Student: The site on this target, a 4Fe-4S ferredoxin-type domain-containing protein from unclassified Psychromonas, features a tyrosine on a helix, among hydrophobic side chains and near a run of lysines and arginines.

The target sequence is MRKKPDCKTAMLNIITLVKEYFPFEDSNINICGDTCVGCPKKSIELVETEIMHWESALACGETPTFKDISGFAKLCKNVRRGLVRNGLLS

The starting minibinder, 89 residues long, is MKEEFEKIIQKAQRKIKKILLTKSSSSSLKELRKELYDVVFDTIAELAEILGEDASPEESEEMLNEMIDFLIDRAREAIREYKERLEKN

Backbone model:
Amino acid sequence: MRKKPDCKTAMLNIITLVKEYFPFEDSNINICGDTCVGCPKKSIELVETEIMHWESALACGETPTFKDISGFAKLCKNVRRGLVRNGLLS
Amino acid sequence: MKEEFEKIIQKAQRKIKKILLTKSSSSSLKELRKELYDVVFDTIAELAEILGEDASPEESEEMLNEMIDFLIDRAREAIREYKERLEKN
């Protein structure tokens, strides 16, 4: 019954990596300093929402497409870039 | 094509090695992880985008998974090697 590595496994691995990298545990306003450009809290929430979406979909047996994987990776990259520009990730 | 994927993977490996070699023992582990995982995210997006353009057979899906797992493992191994370097110093 165990499946070979596929897009489902790839998405789960990416999610695990994202959870190690993003400051989801700091969900309060302390992430956003006085000089923030944009809204890093909203950006982090978007990533968190995507994670919850994919975890639920995968549990229901859905398999992400290549576009889903690419889109999620690009979202994480763009959000990370924004956090670095605001000094929230060093 | 497989040649294009190999070039992308080789580029990612070179970036990972450069990050590991240029990080001094005074750099934080958190900063190392950030730089390594950034390479992984960029590479994943590049690989998946190419596959999405050439809607190829199921073999391409397995190849992407293997490459993603390989990249993540390379980044985690680099982190382990850095930790060992810190313990020796």

Tutor: That tyrosine is the target's Y21, and the binder approaches it with helices 2 and 3. Every structure and outcome here comes from computation, not experiment.

Student: In binder helix 2, D38 forms a salt bridge with the target's R80. What does D38L do?

Tutor: It is predicted to be deleterious, leaving no reliable pose. Leucine cannot pair with arginine's charge, which probably explains the loss.

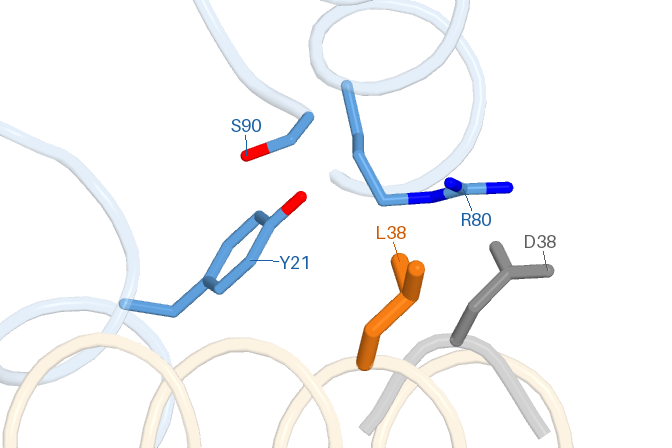
D38L near the target's Y21, R80 and S90, with the old side chain gray, the new one orange and target residues blue. Only one of the repeated predictions is pictured each time, with dashes for its possible hydrogen bonds; some don't hold up in repeat predictions, and the text doesn't count them.

Student: G52, further along that helix, grazes the target's F66. How does G52W fare?

Tutor: It underperforms in silico, with no trustworthy pose. There may be too little room for so large a ring.

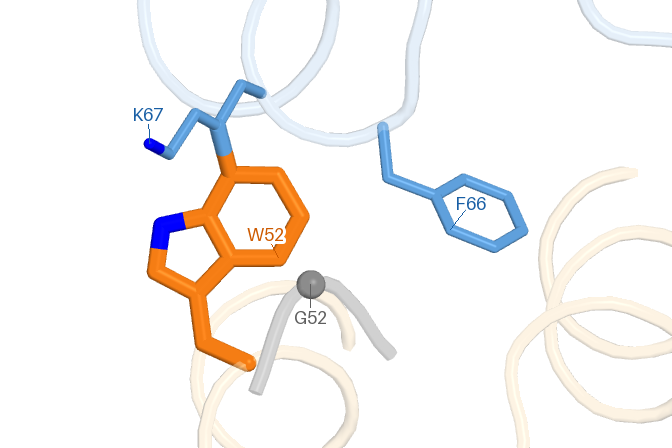
G52W beside the target's F66 and K67.

Student: K34 lies against the target's Y21, L89 and S90, hydrogen-bonds to the S90 backbone and sits near R80. What about K34D?

Tutor: The calculation favors it, and it becomes the working design. D34 forms a salt bridge with R80, so a likely repulsion turns into an attraction.

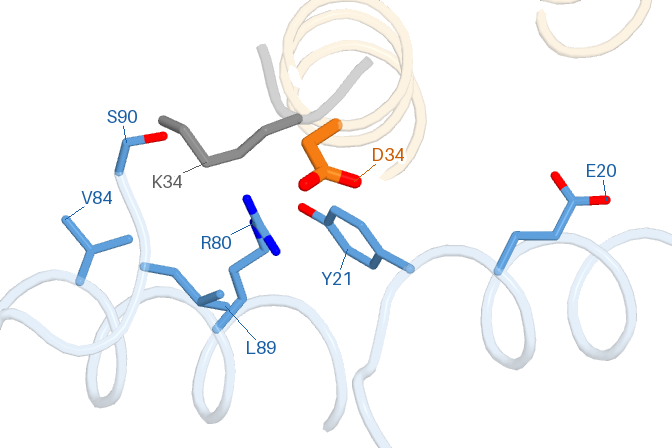
K34D with the target's Y21, R80, L89 and S90.

Student: Take R33E, L51Q and E61Y together. R33 hydrogen-bonds to the backbone of the target's E20, L51 rests on its F66, and E61, in helix 3, hydrogen-bonds to the F66 backbone.

Tutor: That variant is strongly disfavored and has no dependable pose. An acid near E20 or a more polar neighbor for F66 could hurt, but the three effects cannot be separated.

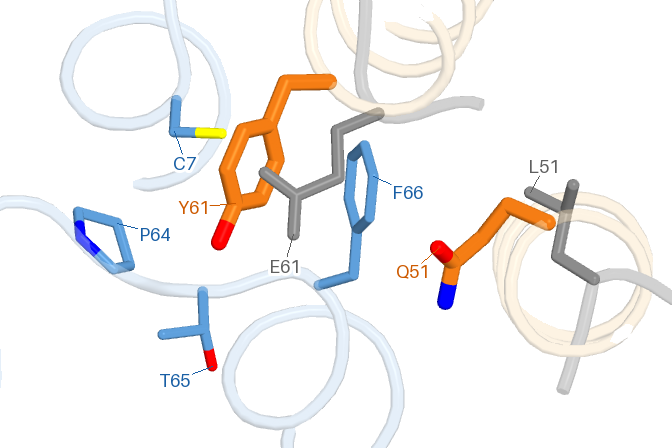
E61Y and L51Q around the target's C7, T65 and F66.

Student: And Y37F, N65A and D69A? Y37 touches the target's L17 and Y21 and hydrogen-bonds to E20, N65 meets its C7 and A10, and D69 skims N13.

Tutor: The set is predicted to be neutral and is not kept. The pose shifts, with F37 against the target's Y21, F22 and R80, and A65 against P5 and D6. Gains and losses may cancel.

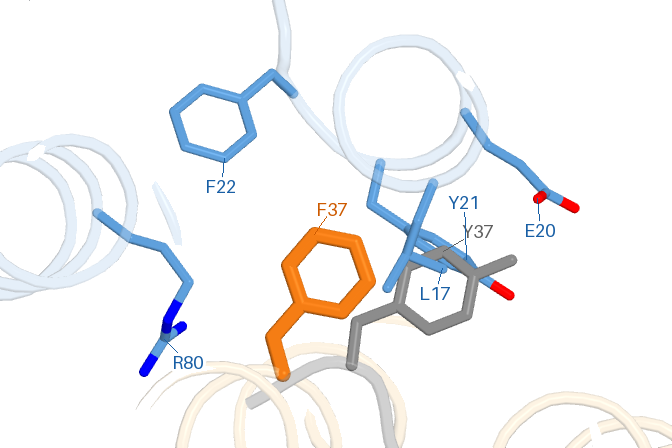
Y37F among the target's L17, E20, Y21, F22 and R80.

Student: What about N65A alone, again replacing the asparagine by the target's C7 and A10?

Tutor: It outperforms in silico and joins the working design. A65 sits against the target's D6 and C7. Alanine suits helices and may fit this close approach more easily.

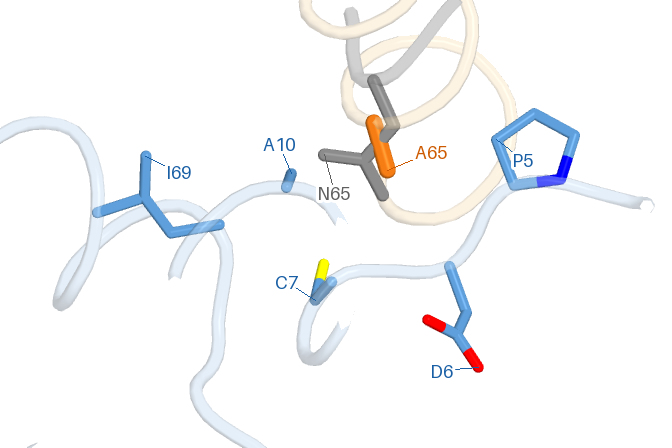
N65A facing the target's P5, D6, C7 and A10.

Student: Consider R33L, I44E and E61K. R33 touches the target's E20, I44 its I14, S70 and A73, and E61 its T65 and F66.

Tutor: They underperform badly, and no credible pose emerges. Burying glutamate against I14 and A73 is a plausible cause, though either other mutation could contribute.

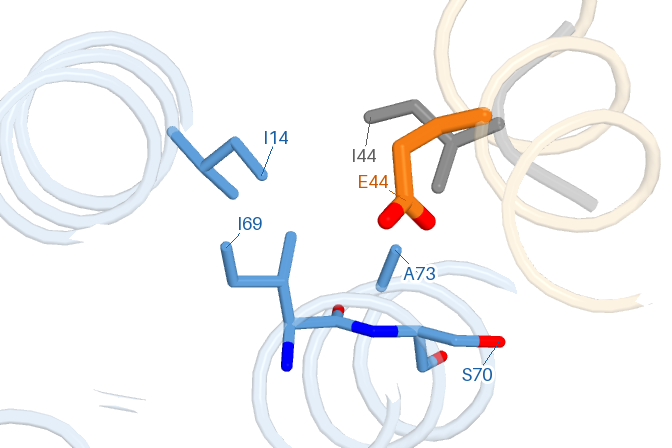
I44E with the target's I14, I69, S70 and A73.

Student: G52 now has no consistent target contact. What happens with G52D?

Tutor: The calculation is indifferent, so glycine stays. The aspartate only brushes the target's K67, apparently too lightly to matter.

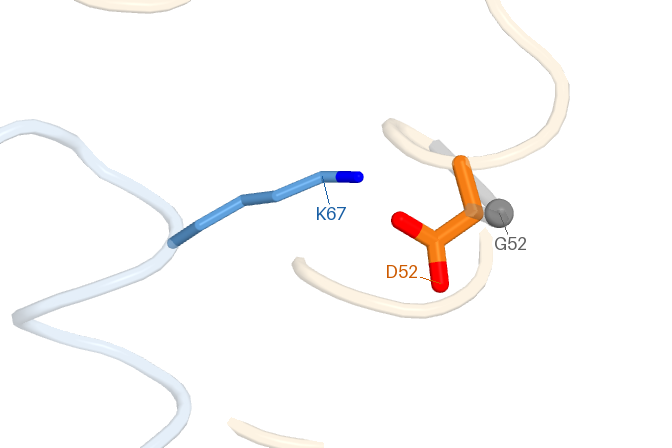
G52D near the target's K67.

Student: The backbone of E53 hydrogen-bonds to the target's K67. How about E53Q?

Tutor: It is disfavored. Q53 has no stable contact, and the binder's I44 and I68 lose touch with the target's S70 and F66, respectively. Charge may have helped, but the contacts do not explain why a side-chain swap breaks a backbone bond.

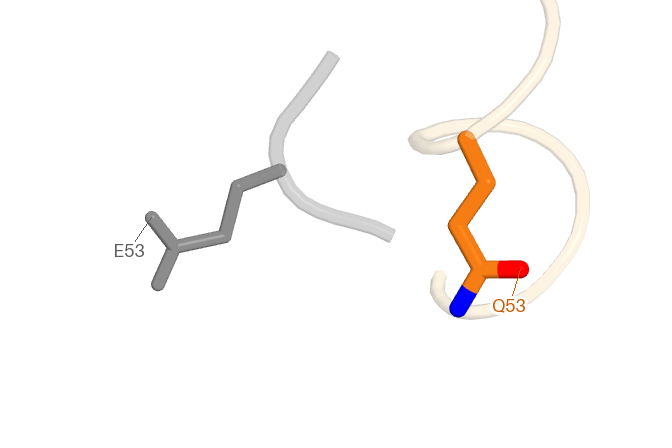
E53Q, with the old binder laid onto the new pose and no target residue close enough to draw.

Student: The binder's F70, in helix 3, makes no lasting target contact. What does F70Y change?

Tutor: It is predicted to be neutral and is left behind. Y70 also stays off the interface, so its hydroxyl presumably has little to offer.

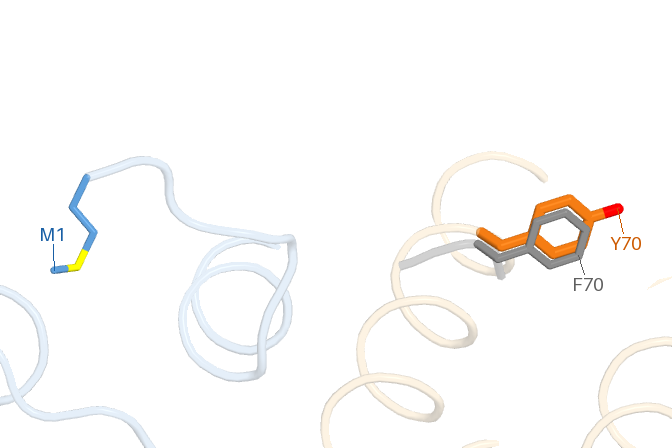
F70Y with the target's M1.

Student: Suppose Y37F, F41M and D69A come together. Y37 touches the target's L17 and Y21 and hydrogen-bonds to E20. F41 contacts its I14, V18, Y21, A73 and K77, while D69 meets P5 and A10 and hydrogen-bonds to N13.

Tutor: The trio is predicted to be beneficial, and all three are carried forward. In a shifted pose, F37 nestles among the target's V18, Y21, F22, C76 and R80, M41 lies on I14, L17, A73 and K77, and A69 hardly reaches N13. Flexible methionine may let the ring settle into that largely hydrophobic pocket, but no mutation earns the credit alone.

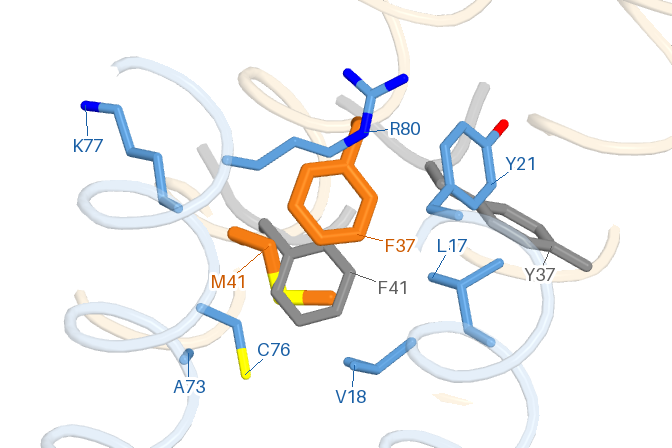
F41M and Y37F against the target's L17, V18, Y21, A73, C76, K77 and R80.

Student: What of K30R, F37K and R76M? K30 touches the target's L89 and S90, F37 fills that pocket, and the binder's R76 pairs with the target's E20.

Tutor: The calculation strongly disfavors them and finds no convincing pose. A charge in the pocket and a lost salt bridge are both reasonable suspects.

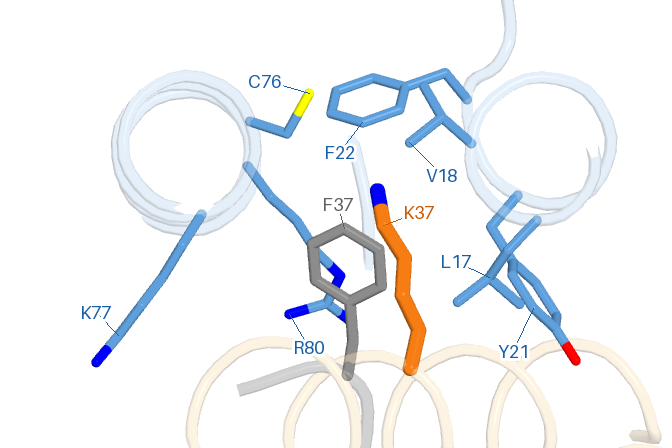
F37K amid the target's V18, Y21, F22, C76 and R80.

Student: D38 now rests on the target's K77, and G52 just reaches its F66. What about D38E with G52D?

Tutor: The pair outperforms in silico and enters the working design. E38 keeps the K77 contact and adds a salt bridge to the target's R81, while D52 only skims F66 and K67. Since G52D was neutral earlier, glutamate's longer reach is the likelier cause, though D38E is never tried alone.

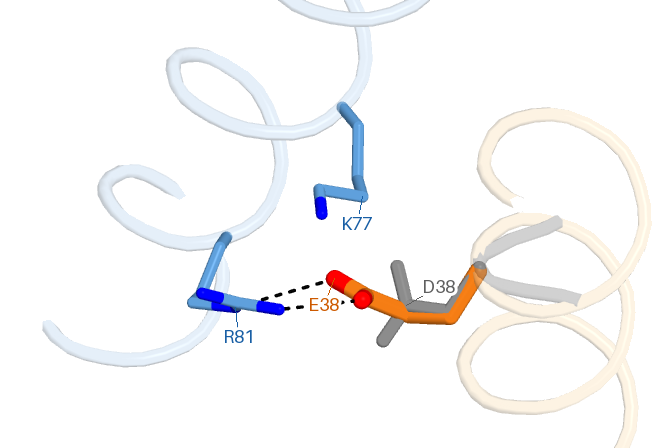
D38E with the target's K77 and R81.

Student: Then F37I, E38F and E62F? F37 occupies the pocket, E38 pairs with the target's R81, and E62 with its K4.

Tutor: They are predicted to be highly deleterious. I37 still touches the target's V18, Y21 and F22 but misses C76 and R80. The phenylalanines lie against the basic residues without forming salt bridges. Poorer filling and lost charge pairs probably add up.

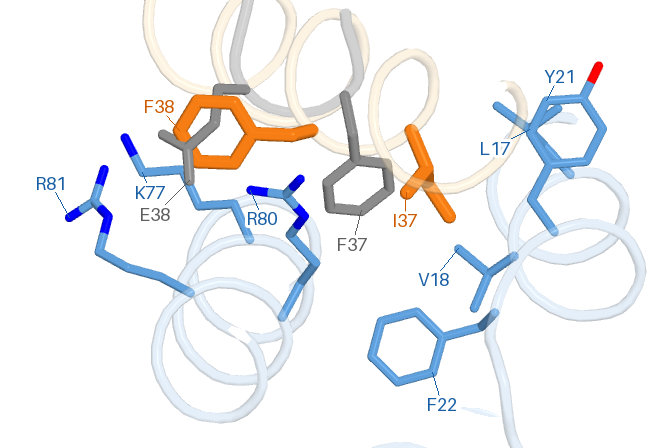
F37I and E38F near the target's V18, Y21, F22, K77, R80 and R81.

Student: How do T22K, K30V and D34N fare? T22, in helix 1, is off the interface, K30 touches the target's S90, and D34 pairs with its R80 and contacts V84.

Tutor: They come out level and are not adopted. K22 stays clear of the target, V30 still meets S90, and N34 hydrogen-bonds to R80. Perhaps removing the original lysine at 34 mattered more than supplying an acid.

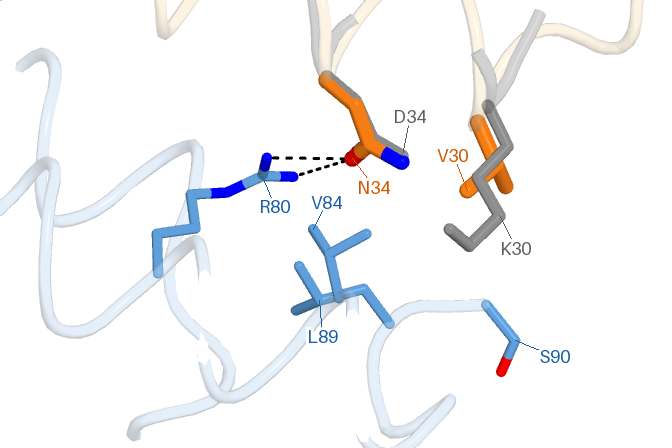
D34N and K30V by the target's R80, V84, L89 and S90.

Student: R33 lies on the target's Y21, near R80, and hydrogen-bonds to the E20 backbone. E62 pairs with the target's K4. What about R33I with E62Q?

Tutor: That variant underperforms. I33 still touches Y21, and Q62 touches the target's K4 and P5, but the hydrogen bond and salt bridge are gone. Either loss could be responsible.

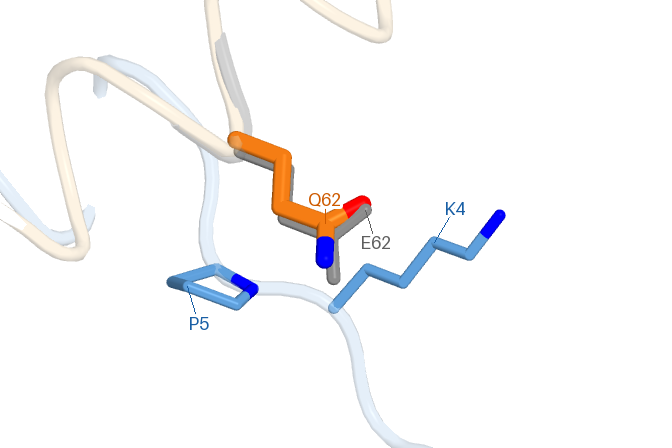
E62Q beside the target's K4 and P5.

Student: And R33Q alone, replacing that same arginine by the target's E20 and Y21?

Tutor: It is disfavored too. Q33 keeps the Y21 contact but lacks the backbone hydrogen bond. Arginine's reach seems worth the cost of sitting near the target's R80.

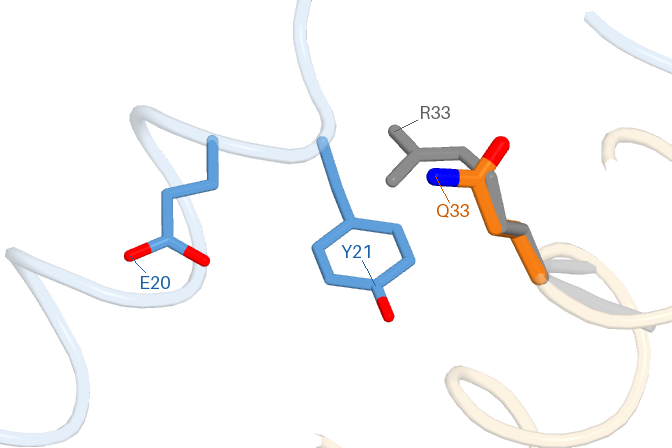
R33Q with the target's E20 and Y21.

Student: What about K30V with A75F? K30 touches the target's S90, and A75, in helix 3, has no regular partner.

Tutor: The pair is predicted to be deleterious. V30 retains S90 and F75 reaches the target's L17 and Y21, but the binder's R33 loses its hydrogen bond. K30V was tolerated in other company, so crowding by F75 is the more likely explanation.

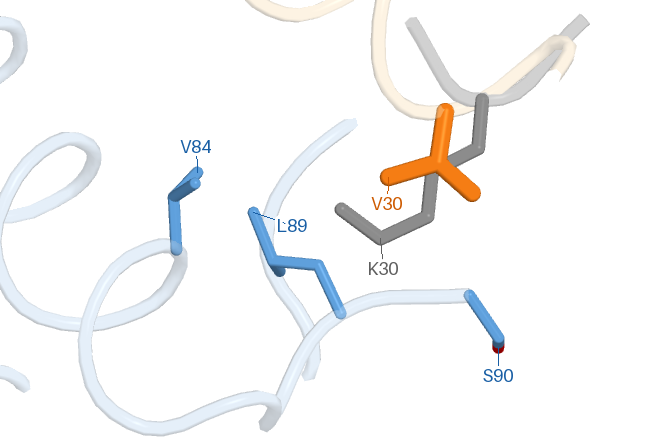
K30V near the target's V84, L89 and S90.

Student: A45, in helix 2, contacts the target's K74. What does A45I do?

Tutor: It is neutral in silico, so alanine remains. I45 also reaches the target's A73, while the binder's E49 loses a hydrogen bond to the target's S70, perhaps an even trade.

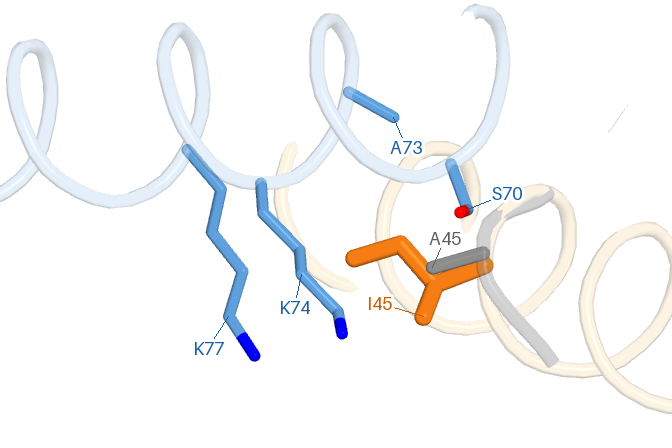
A45I among the target's S70, A73, K74 and K77.

Student: Which design is best overall?

Tutor: The one carrying K34D, Y37F, D38E, F41M, G52D, N65A and D69A. It far outperforms the start in silico, and its interface is predicted with confidence.

Its sequence is MKEEFEKIIQKAQRKIKKILLTKSSSSSLKELRDELFEVVMDTIAELAEILDEDASPEESEEMLAEMIAFLIDRAREAIREYKERLEKN

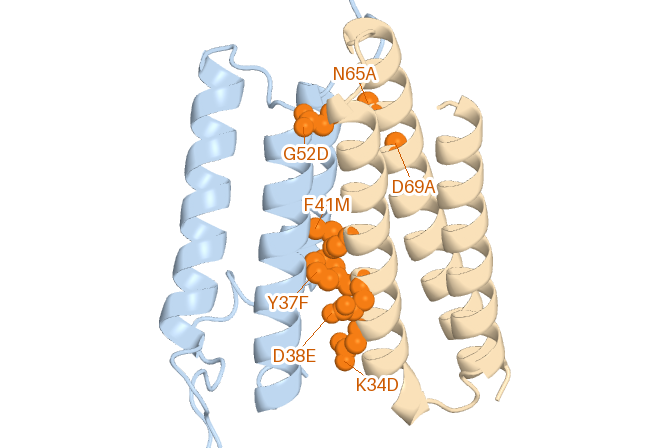
The final complex, with the target pale blue, the binder pale orange and side chains that differ from the start as orange spheres.

Student: So what does this target want from a binder?

Tutor: The predictions favor a hydrophobic center: phenylalanine at binder position 37 in the pocket by the target's Y21, with M41 and I44 over its I14 and A73. The binder's L51 and L64 cover the target's F66, though neither is probed alone, and small alanine suits 65.

Around that center they favor acids at binder positions 34, 38, 42, 49 and 62, facing the target's R80, R81, K77, K74 and K4, respectively, although asparagine seems acceptable at 34. The binder's R33 and R76 engage the target's E20, and E53 is best kept.

They disfavor lysine at 34, leucine at 38, tryptophan at 52 and glutamine at 33. Judging from combined mutations, charges at 37 or 44 and bulk at 75 are also best avoided.